A leucine on a surface loop, with a proline on one side and a glutamate on the other, was the most distinctive residue of this site. It belonged to the target, a type III secretion system chaperone from Roseimicrobium (possibly one domain of it), which was paired with a 91-residue minibinder. All structures and binding outcomes here were predicted by a model, and none was measured.

Target sequence: MPEIRQHATDLLRLIQESLPMEGEAALQWDESNQCSLTFDEDIAVIITLDEVVDAIFLNWILGALPLEPDEVANALQELLEANHEWNKTEGGTLGLDADTGLVTLSYRVDLPLDDAAVIQDIIAKLYNVSSHWQKSLNLGYPSAEVLSARSVRDSL

Starting binder: MKKVRAMPSKYTKFLPAMKYRYIRLKKKYGVDDEEFEKDIKEIKSEVYENGEKLFAQIDKIKKLKEKYKDSPFAQDLLSFLLEQLEKAKKK

The predicted pose of the binder on its target:
């Protein structure tokens, strides 16, 4: 059995232990090596294991672009500026899912983690970043509030 | 307090796709239809509570398209949702 897959599965357990999970379902890798969490019926993250590069990828769903063409250009510029040197992404990368039109934040975690519990801090950090981006994208102001979230360790 | 639920990855994008398309279309068309909003919230609740009900929403959405046939806002959203469900089925 691959040690990396077992380590990644242990990380799922640690993630679940740190969160106020409802229901009885456990996080498990599906046939595509993915699993997902939804926070407060709203913010979602898709977790993907890639055994070729020995990493997990956290793909957080933040929102969608506006429909008006002139607003799209401004939103895209703000997303690119936020990606510049990871200034407003806390190490993640902003992107677009062409199939759904969703704006996402993708974050790579190289395996193995020397301290597996660090995954809990990573999830908490990225949840906070995603929450502030969601608010900003929904209101059309994505850039300023992401910076303030980076200094807050939340109650997760 | 946060509530966190594990969801099947195949279905995880549907609820946020619906939410954000609804928000964007509401702004685009400038309408506020409380009955339609109630119908959409029902779809959200059923899928969130039981992801296995995702594809059962296809028939409901088709009925809603007839119910709201005179609303360009509703037609746009409901057609988008059917497209998302068809993509999810083909995976």
């Amino acid at each position: 059995m691959p040690e990396i897959r077992q380590h990644a599965t242990d990380l799922l357990r640690l993630i679940q232990e740190s969160l106020p999970m409802e229901g009885e379902a456990a996080l498990q890798w599906d046939e595509s090596n993915q699993c997902s969490l939804t926070f407060d019926e709203d913010i979602a993250v898709i977790i993907t294991l890639d055994e070729v590069v020995d990493a997990i990828f956290l793909n957080w769903i933040l929102g969608a672009l506006p429909l008006e063409p002139d607003e799209v250009a401004n939103a895209l510029q703000e997303l690119l500026e936020a990606n510049h040197e990871w200034n407003k992404t806390e190490g993640g990368t902003l992107g677009l899912d062409a199939d759904t039109g969703l704006v996402t934040l993708s974050y790579r975690v190289d395996l193995p983690l020397d301290d597996a519990a660090v995954i809990q801090d990573i999830i908490a950090k990225l949840y906070n970043v995603s929450s502030h981006w969601q608010k900003s994208l929904n209101l059309g102001y994505p850039s300023a509030e992401v910076l303030s979230a980076r200094s807050v360790r939340d109650s997760l | 307090m946060k509530k966190v639920r594990a969801m099947p990855s195949k279905y995880t994008k549907f609820l946020p796709a619906m939410k954000y398309r609804y928000i964007r279309l509401k702004k685009k068309y400038g309408v506020d239809d409380e009955e339609f909003e109630k119908d959409i919230k029902e779809i959200k609740s059923e899928v969130y509570e039981n992801g296995e009900k995702l594809f059962a929403q296809i028939d409901k959405i088709k009925k809603l398209k007839e119910k709201y046939k005179d609303s360009p806002f509703a037609q746009d959203l409901l057609s988008f949702l059917l497209e998302q469900l068809e993509k999810a089925k083909k995976k």

At the start, the binder's first strand paired with the target strand carrying S36 and T38, and binder V4 sat among target L19, P20, M21, L37 and F39. Binder helix 1 crossed target I46 and I61 to reach that leucine, L67, while helix 2 lay by target E41 and helix 4 by target D99 and T100. Each trial was made from, and compared with, the best design so far, called the parent sequence.

## Trial 1

K2R, R24E and K44H left computed binding about the same, so the parent sequence stayed. In the N-terminal loop, binder R2 gained a salt bridge to target D40, and H44 in helix 2 reached target L147. In helix 1, E24 gave up arginine's backbone hydrogen bonds, bonded to target L67 instead and approached the like-charged target E71. Gains and losses may have cancelled.

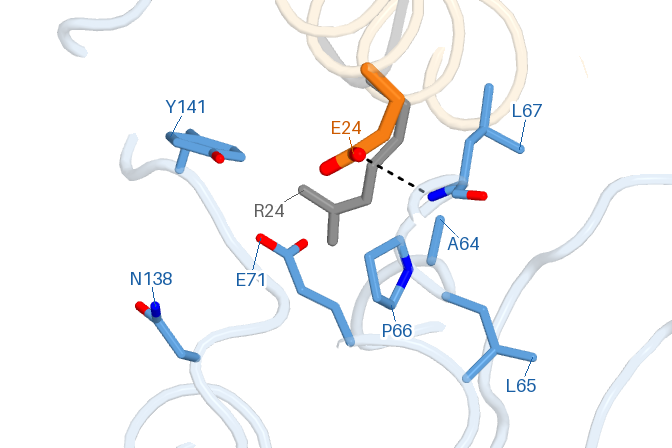
R24E near target P66, L67 and E71, with the old side chain gray, the new one orange and target residues blue. Throughout, dashed lines are the polar contacts of just the one model drawn; the text goes by what most predictions agree on, which may be fewer bonds.

## Trial 2

The predicted effect of M7R, P16A, Y20R and Q84E was strongly negative. Binder Y20, in helix 1, had rested against target L62 and G63 and hydrogen-bonded to target Q134, whereas arginine turned toward target T100 and G101. Binder E84 lost its hold on target D99 and T100, plausibly repelled by the aspartate. Either change could have mattered.

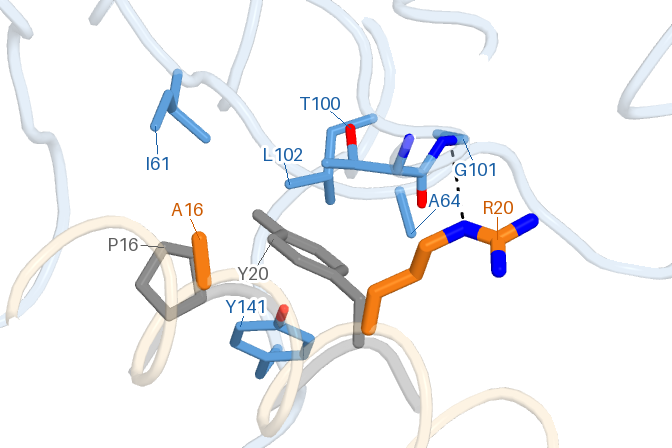
Y20R and P16A near target I61, T100 and L102, with the old binder laid onto the new pose.

## Trial 3

With M7N, S9A and T12A, the design ranked higher and became the parent sequence. Binder N7 kept the strand pairing and added a hydrogen bond to target T38. The alanines, early in helix 1, lost their predecessors' hydrogen bonds to target S36, but A9 still touched target Q34 and C35, and A12 target I46. Small side chains may suit this close approach, though no replacement was isolated.

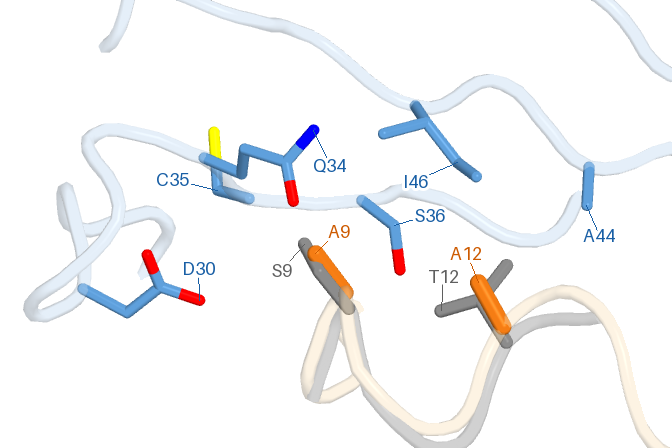
S9A and T12A beside target Q34, C35, S36 and I46.

## Trial 4

Y20E and R21L were computed to be highly unfavorable. Binder E20 stayed against target G63 and A64 but lost tyrosine's hydrogen bonds to target L62 and Q134. Its neighbor R21 had only grazed target L67, so the missing ring and hydroxyl seemed the likelier cause.

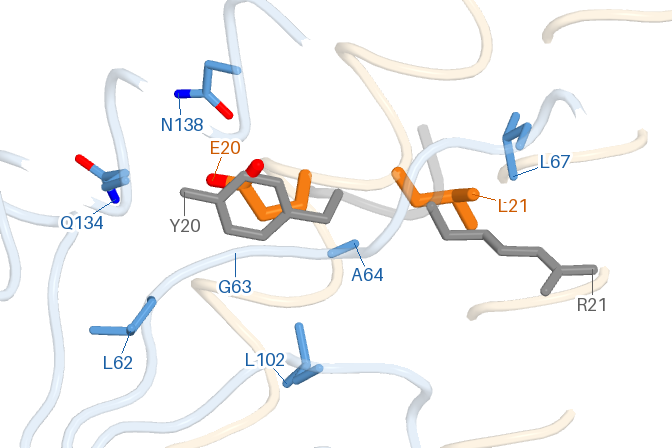
Y20E and R21L near target L62, G63, L67 and Q134.

## Trial 5

Computed binding went up with K3R and P16S, and both were carried forward. Binder R3 kept its backbone bonds to target D40 but lost the salt bridge to target E41. S16 stayed on target I61, while binder Y20 gained contact with target I61, L102 and Q134. Removing a proline from helix 1 may have let the tyrosine settle more fully.

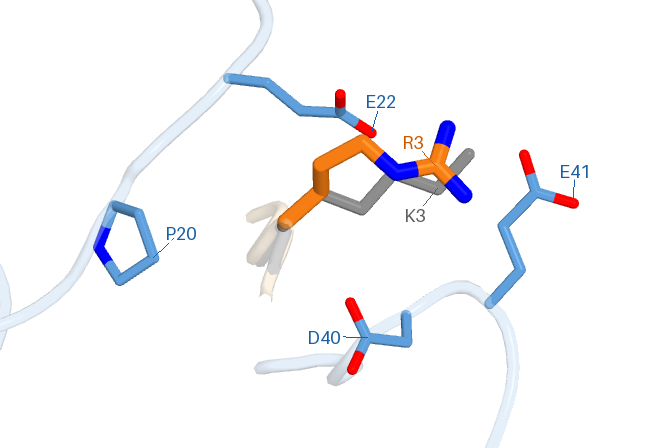
K3R beside target E22, D40 and E41.

## Trial 6

K13Y, K19M and K28E, all in helix 1, had a roughly neutral predicted effect and were not kept. Binder Y13 exchanged a salt bridge to target D97 for contact with target I61, M19 lost the bridge to target D42, and E28 still leaned on target L67. Neither bridge appeared essential.

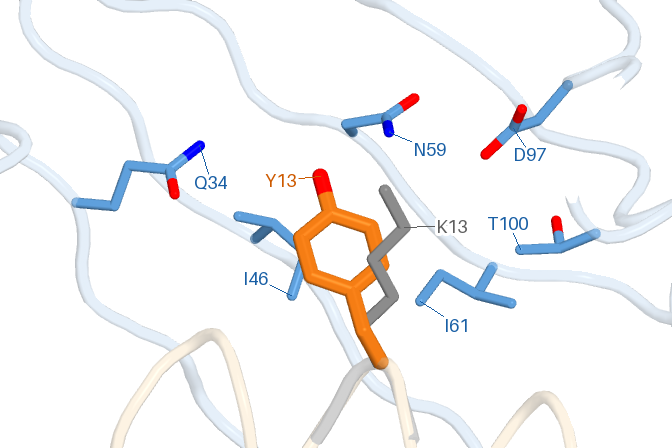
K13Y near target I46, I61 and D97.

## Trial 7

Together, K2R, A12F and Q84N were expected to hurt. Binder F12 reached target A44, but Y20 lost its packing against target Q134, perhaps because the added bulk shifted helix 1. In helix 4, N84 was a methylene shorter than glutamine and no longer hydrogen-bonded to the backbone of target D99.

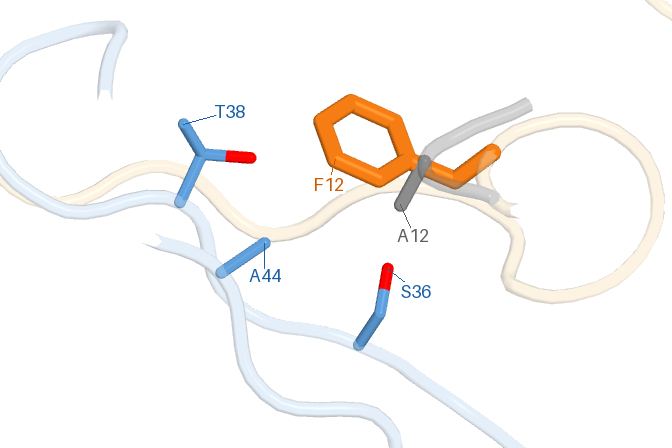
A12F beside target S36, T38 and A44.

## Trial 8

The design carrying A9I, K27R and K87R ranked far lower. Binder I9 kept target I46 but lost target Q34 and C35, suggesting a poor fit for a branched side chain. Further along helix 1, R27 lost the salt bridge to target E71 despite keeping its charge. In helix 4, R87 traded a bridge to target D99 for a bond to its backbone.

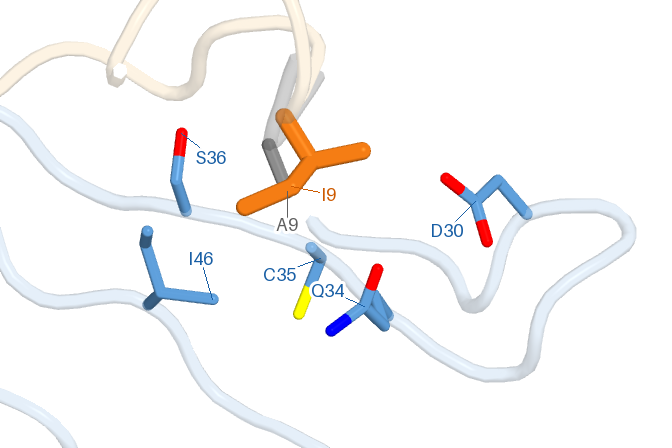
A9I near target Q34, C35 and I46.

## Trial 9

After K2N, K19R, R24I and Y48W, computed binding went down. Binder R19 preserved the bridge to target D42, and W48 added contact with target T38. I24 could not reproduce arginine's hydrogen bonds to the backbone of target A64, L65 and L137, and binder Y20 lost packing against target I61 and Q134. Helix 1 may have sat less snugly, but no single cause emerged.

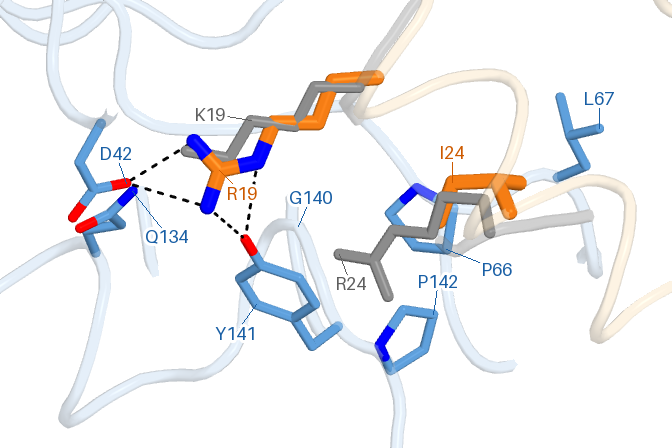
R24I and K19R near target D42, P66 and L67.

## Trial 10

N7D and A9I had a negative predicted effect. Binder D7 kept the hydrogen bond to target T38, and I9 touched more of the target than alanine had. However, binder V4 lost its backbone bond to target E22 and A6 left target A25, so accommodating the pair may have disturbed the strand.

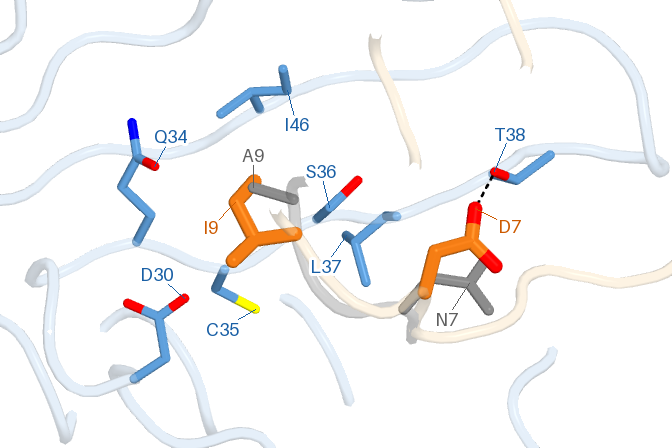
A9I and N7D beside target D30, S36, T38 and I46.

## Trial 11

With V4I, N7M and R24M, the design ranked level with the parent sequence, which was retained. Binder I4 occupied the same hydrophobic patch as valine, and M7 kept the strand paired. M24 lay along target L65, P66 and L67 without arginine's hydrogen bonds, suggesting that those were dispensable.

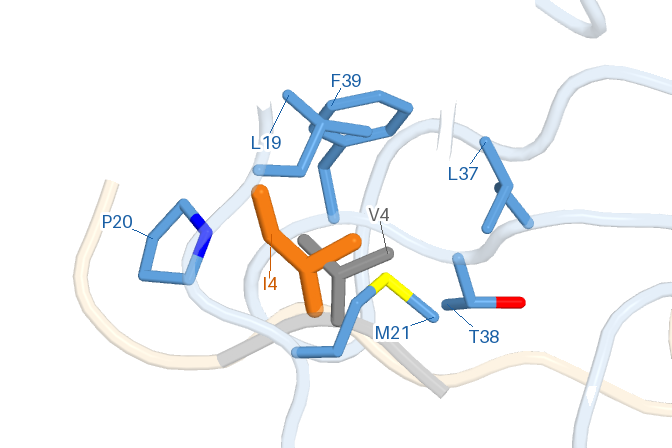
V4I among target L19, P20, M21, L37 and F39.

## Trial 12

N7M, K19L and R24A were expected neither to help nor to hurt, and were not adopted. Binder L19 lost the bridge to target D42, and A24 touched only target L67. Even the extensive contacts of R24 apparently added little, although a new hydrogen bond from binder Y48 to target E22 may have compensated.

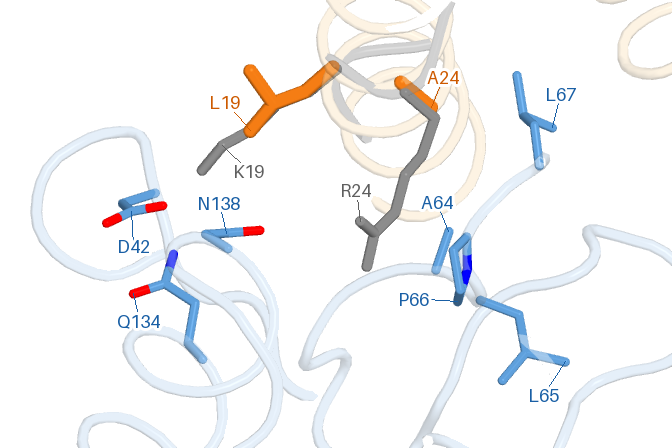
R24A and K19L near target D42, A64, L65 and L67.

## Trial 13

Computed binding went down sharply with K2W, R24E, L25M and K27F. Binder W2 spread over target L19, P20, F39 and Y127, but M25 lost target L67, and F27 met that leucine instead of pairing with target E71. Since R24E had been tolerated in trial 1, the other replacements, or the combined loss of positive charge near target E71, were stronger suspects.

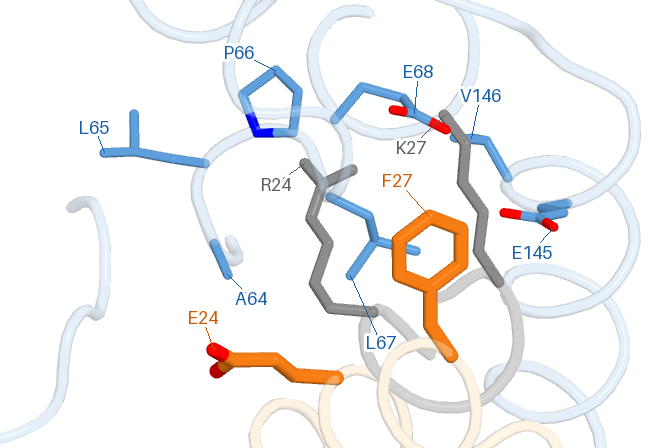
R24E and K27F beside target P66, L67 and E68.

## Trial 14

A6P and Q84R were computed to be unfavorable. Binder A6 had nestled against target A25, A26 and L27, whereas proline, which often distorts strands, touched target M21 instead. R84 lost glutamine's bond to target D99, and the bridge from binder K27 to target E71 also disappeared.

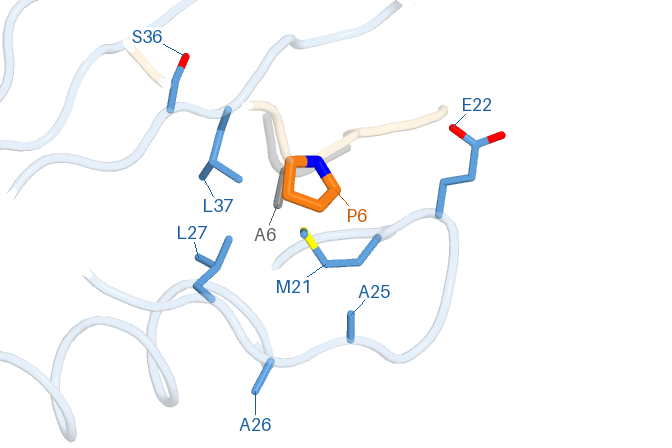
A6P near target M21, A25, A26 and L27.

## Trial 15

A12Y and R21L were expected to hurt considerably. Binder Y12 pressed against target T38 and A44, while Y20 lost target L102 and Y48 lost target E41. As in trial 7, a ring at position 12 may have acted as a wedge. R21L hardly changed its own contacts, but it had also featured in the large drop of trial 4 and could not be cleared.

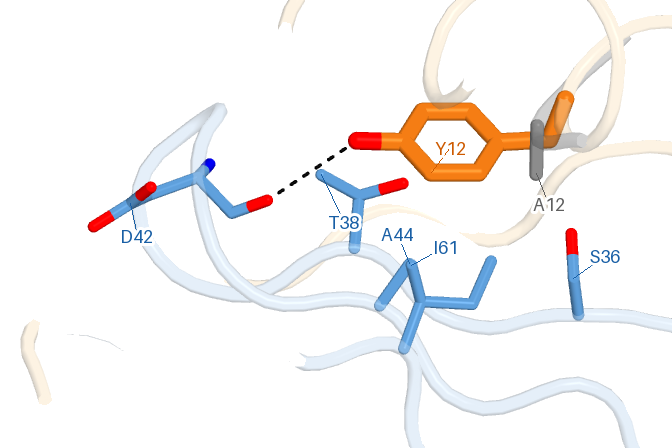
A12Y beside target T38, D42 and A44.

## Trial 16

The predicted effect of R3K, R5K, N7M and K28Y was positive, and this design became the parent sequence. Restoring binder K3 recovered the salt bridge to target E41, while K5 and M7 kept the backbone pairing. Y28 covered target E68 as well as L67. The bridge and the broader ring contact were both plausible contributors.

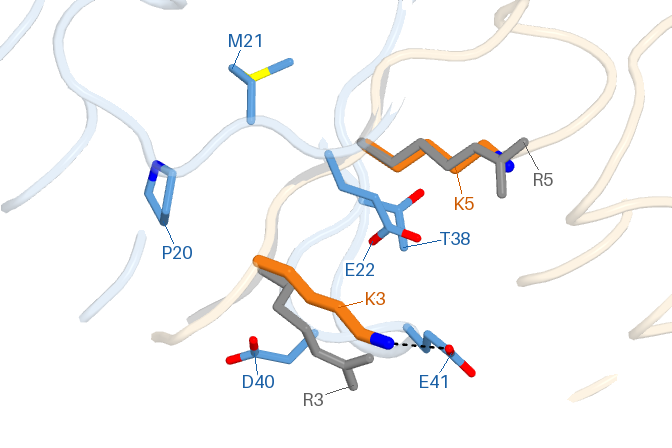
R3K and R5K near target E22, T38, D40 and E41.

## Trial 17

M1K, K3W and F80S made little difference to computed binding and were dropped. Binder K1 left the hydrophobic patch around target L19 and F39. W3 lost the bridge to target E41 but reached target P20 and kept its backbone bonds to target D40, which perhaps mattered more. F80, in helix 4, had only brushed the target.

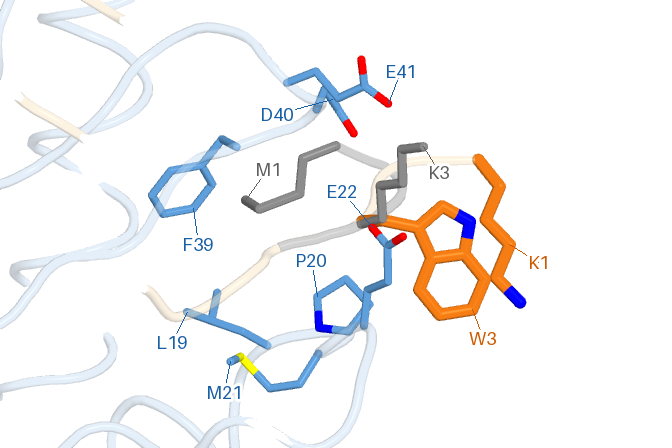
K3W and M1K near target L19, P20, D40 and E41.

## Trial 18

The variant with V4I, K5S and K27F ranked lower. Binder I4 lost contact with target L37 and its backbone bond to target P20, while S5 stayed paired with target T38. F27 gave up the bridge to target E71. Because V4I had been tolerated in trial 11, that bridge was a reasonable suspect.

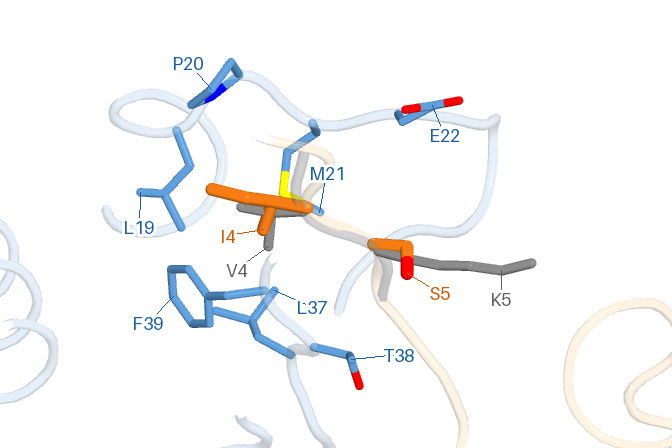
V4I and K5S beside target P20, L37, T38 and F39.

## The resulting design

The best design came from trial 16 and ranked far higher than the start in predicted binding. Its net replacements were R5K, S9A, T12A, P16S and K28Y.

Final binder: MKKVKAMPAKYAKFLSAMKYRYIRLKKYYGVDDEEFEKDIKEIKSEVYENGEKLFAQIDKIKKLKEKYKDSPFAQDLLSFLLEQLEKAKKK

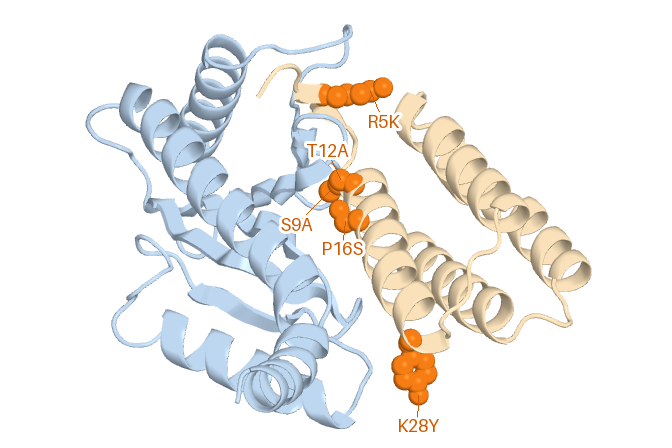
The whole final complex, with the target pale blue, the binder pale orange and side chains that differ from the start as orange spheres.

Since replacements always came in groups, the preferences at single positions remained inferences. The predictions favored a binder whose residues 3 to 7 paired through their backbone with target D40, T38 and S36, with valine at 4 in the hydrophobic patch and alanine at 6. In helix 1 they favored small side chains at 9, 12 and 16, then tyrosine at 20 between target I61, L102 and Q134. Further along, they favored binder L25 and Y28 against target L67, and lysine at 27 facing target E71. In helix 4, glutamine at 84 best suited the backbone of target D99.

Binder positions 3, 7, 19 and 24 accepted varied chemistry in at least some combinations. The predictions went against designs with proline at 6, isoleucine at 9, an aromatic ring at 12, a charged residue at 20 or leucine at 21, and against every design that replaced K27 or Q84, even conservatively.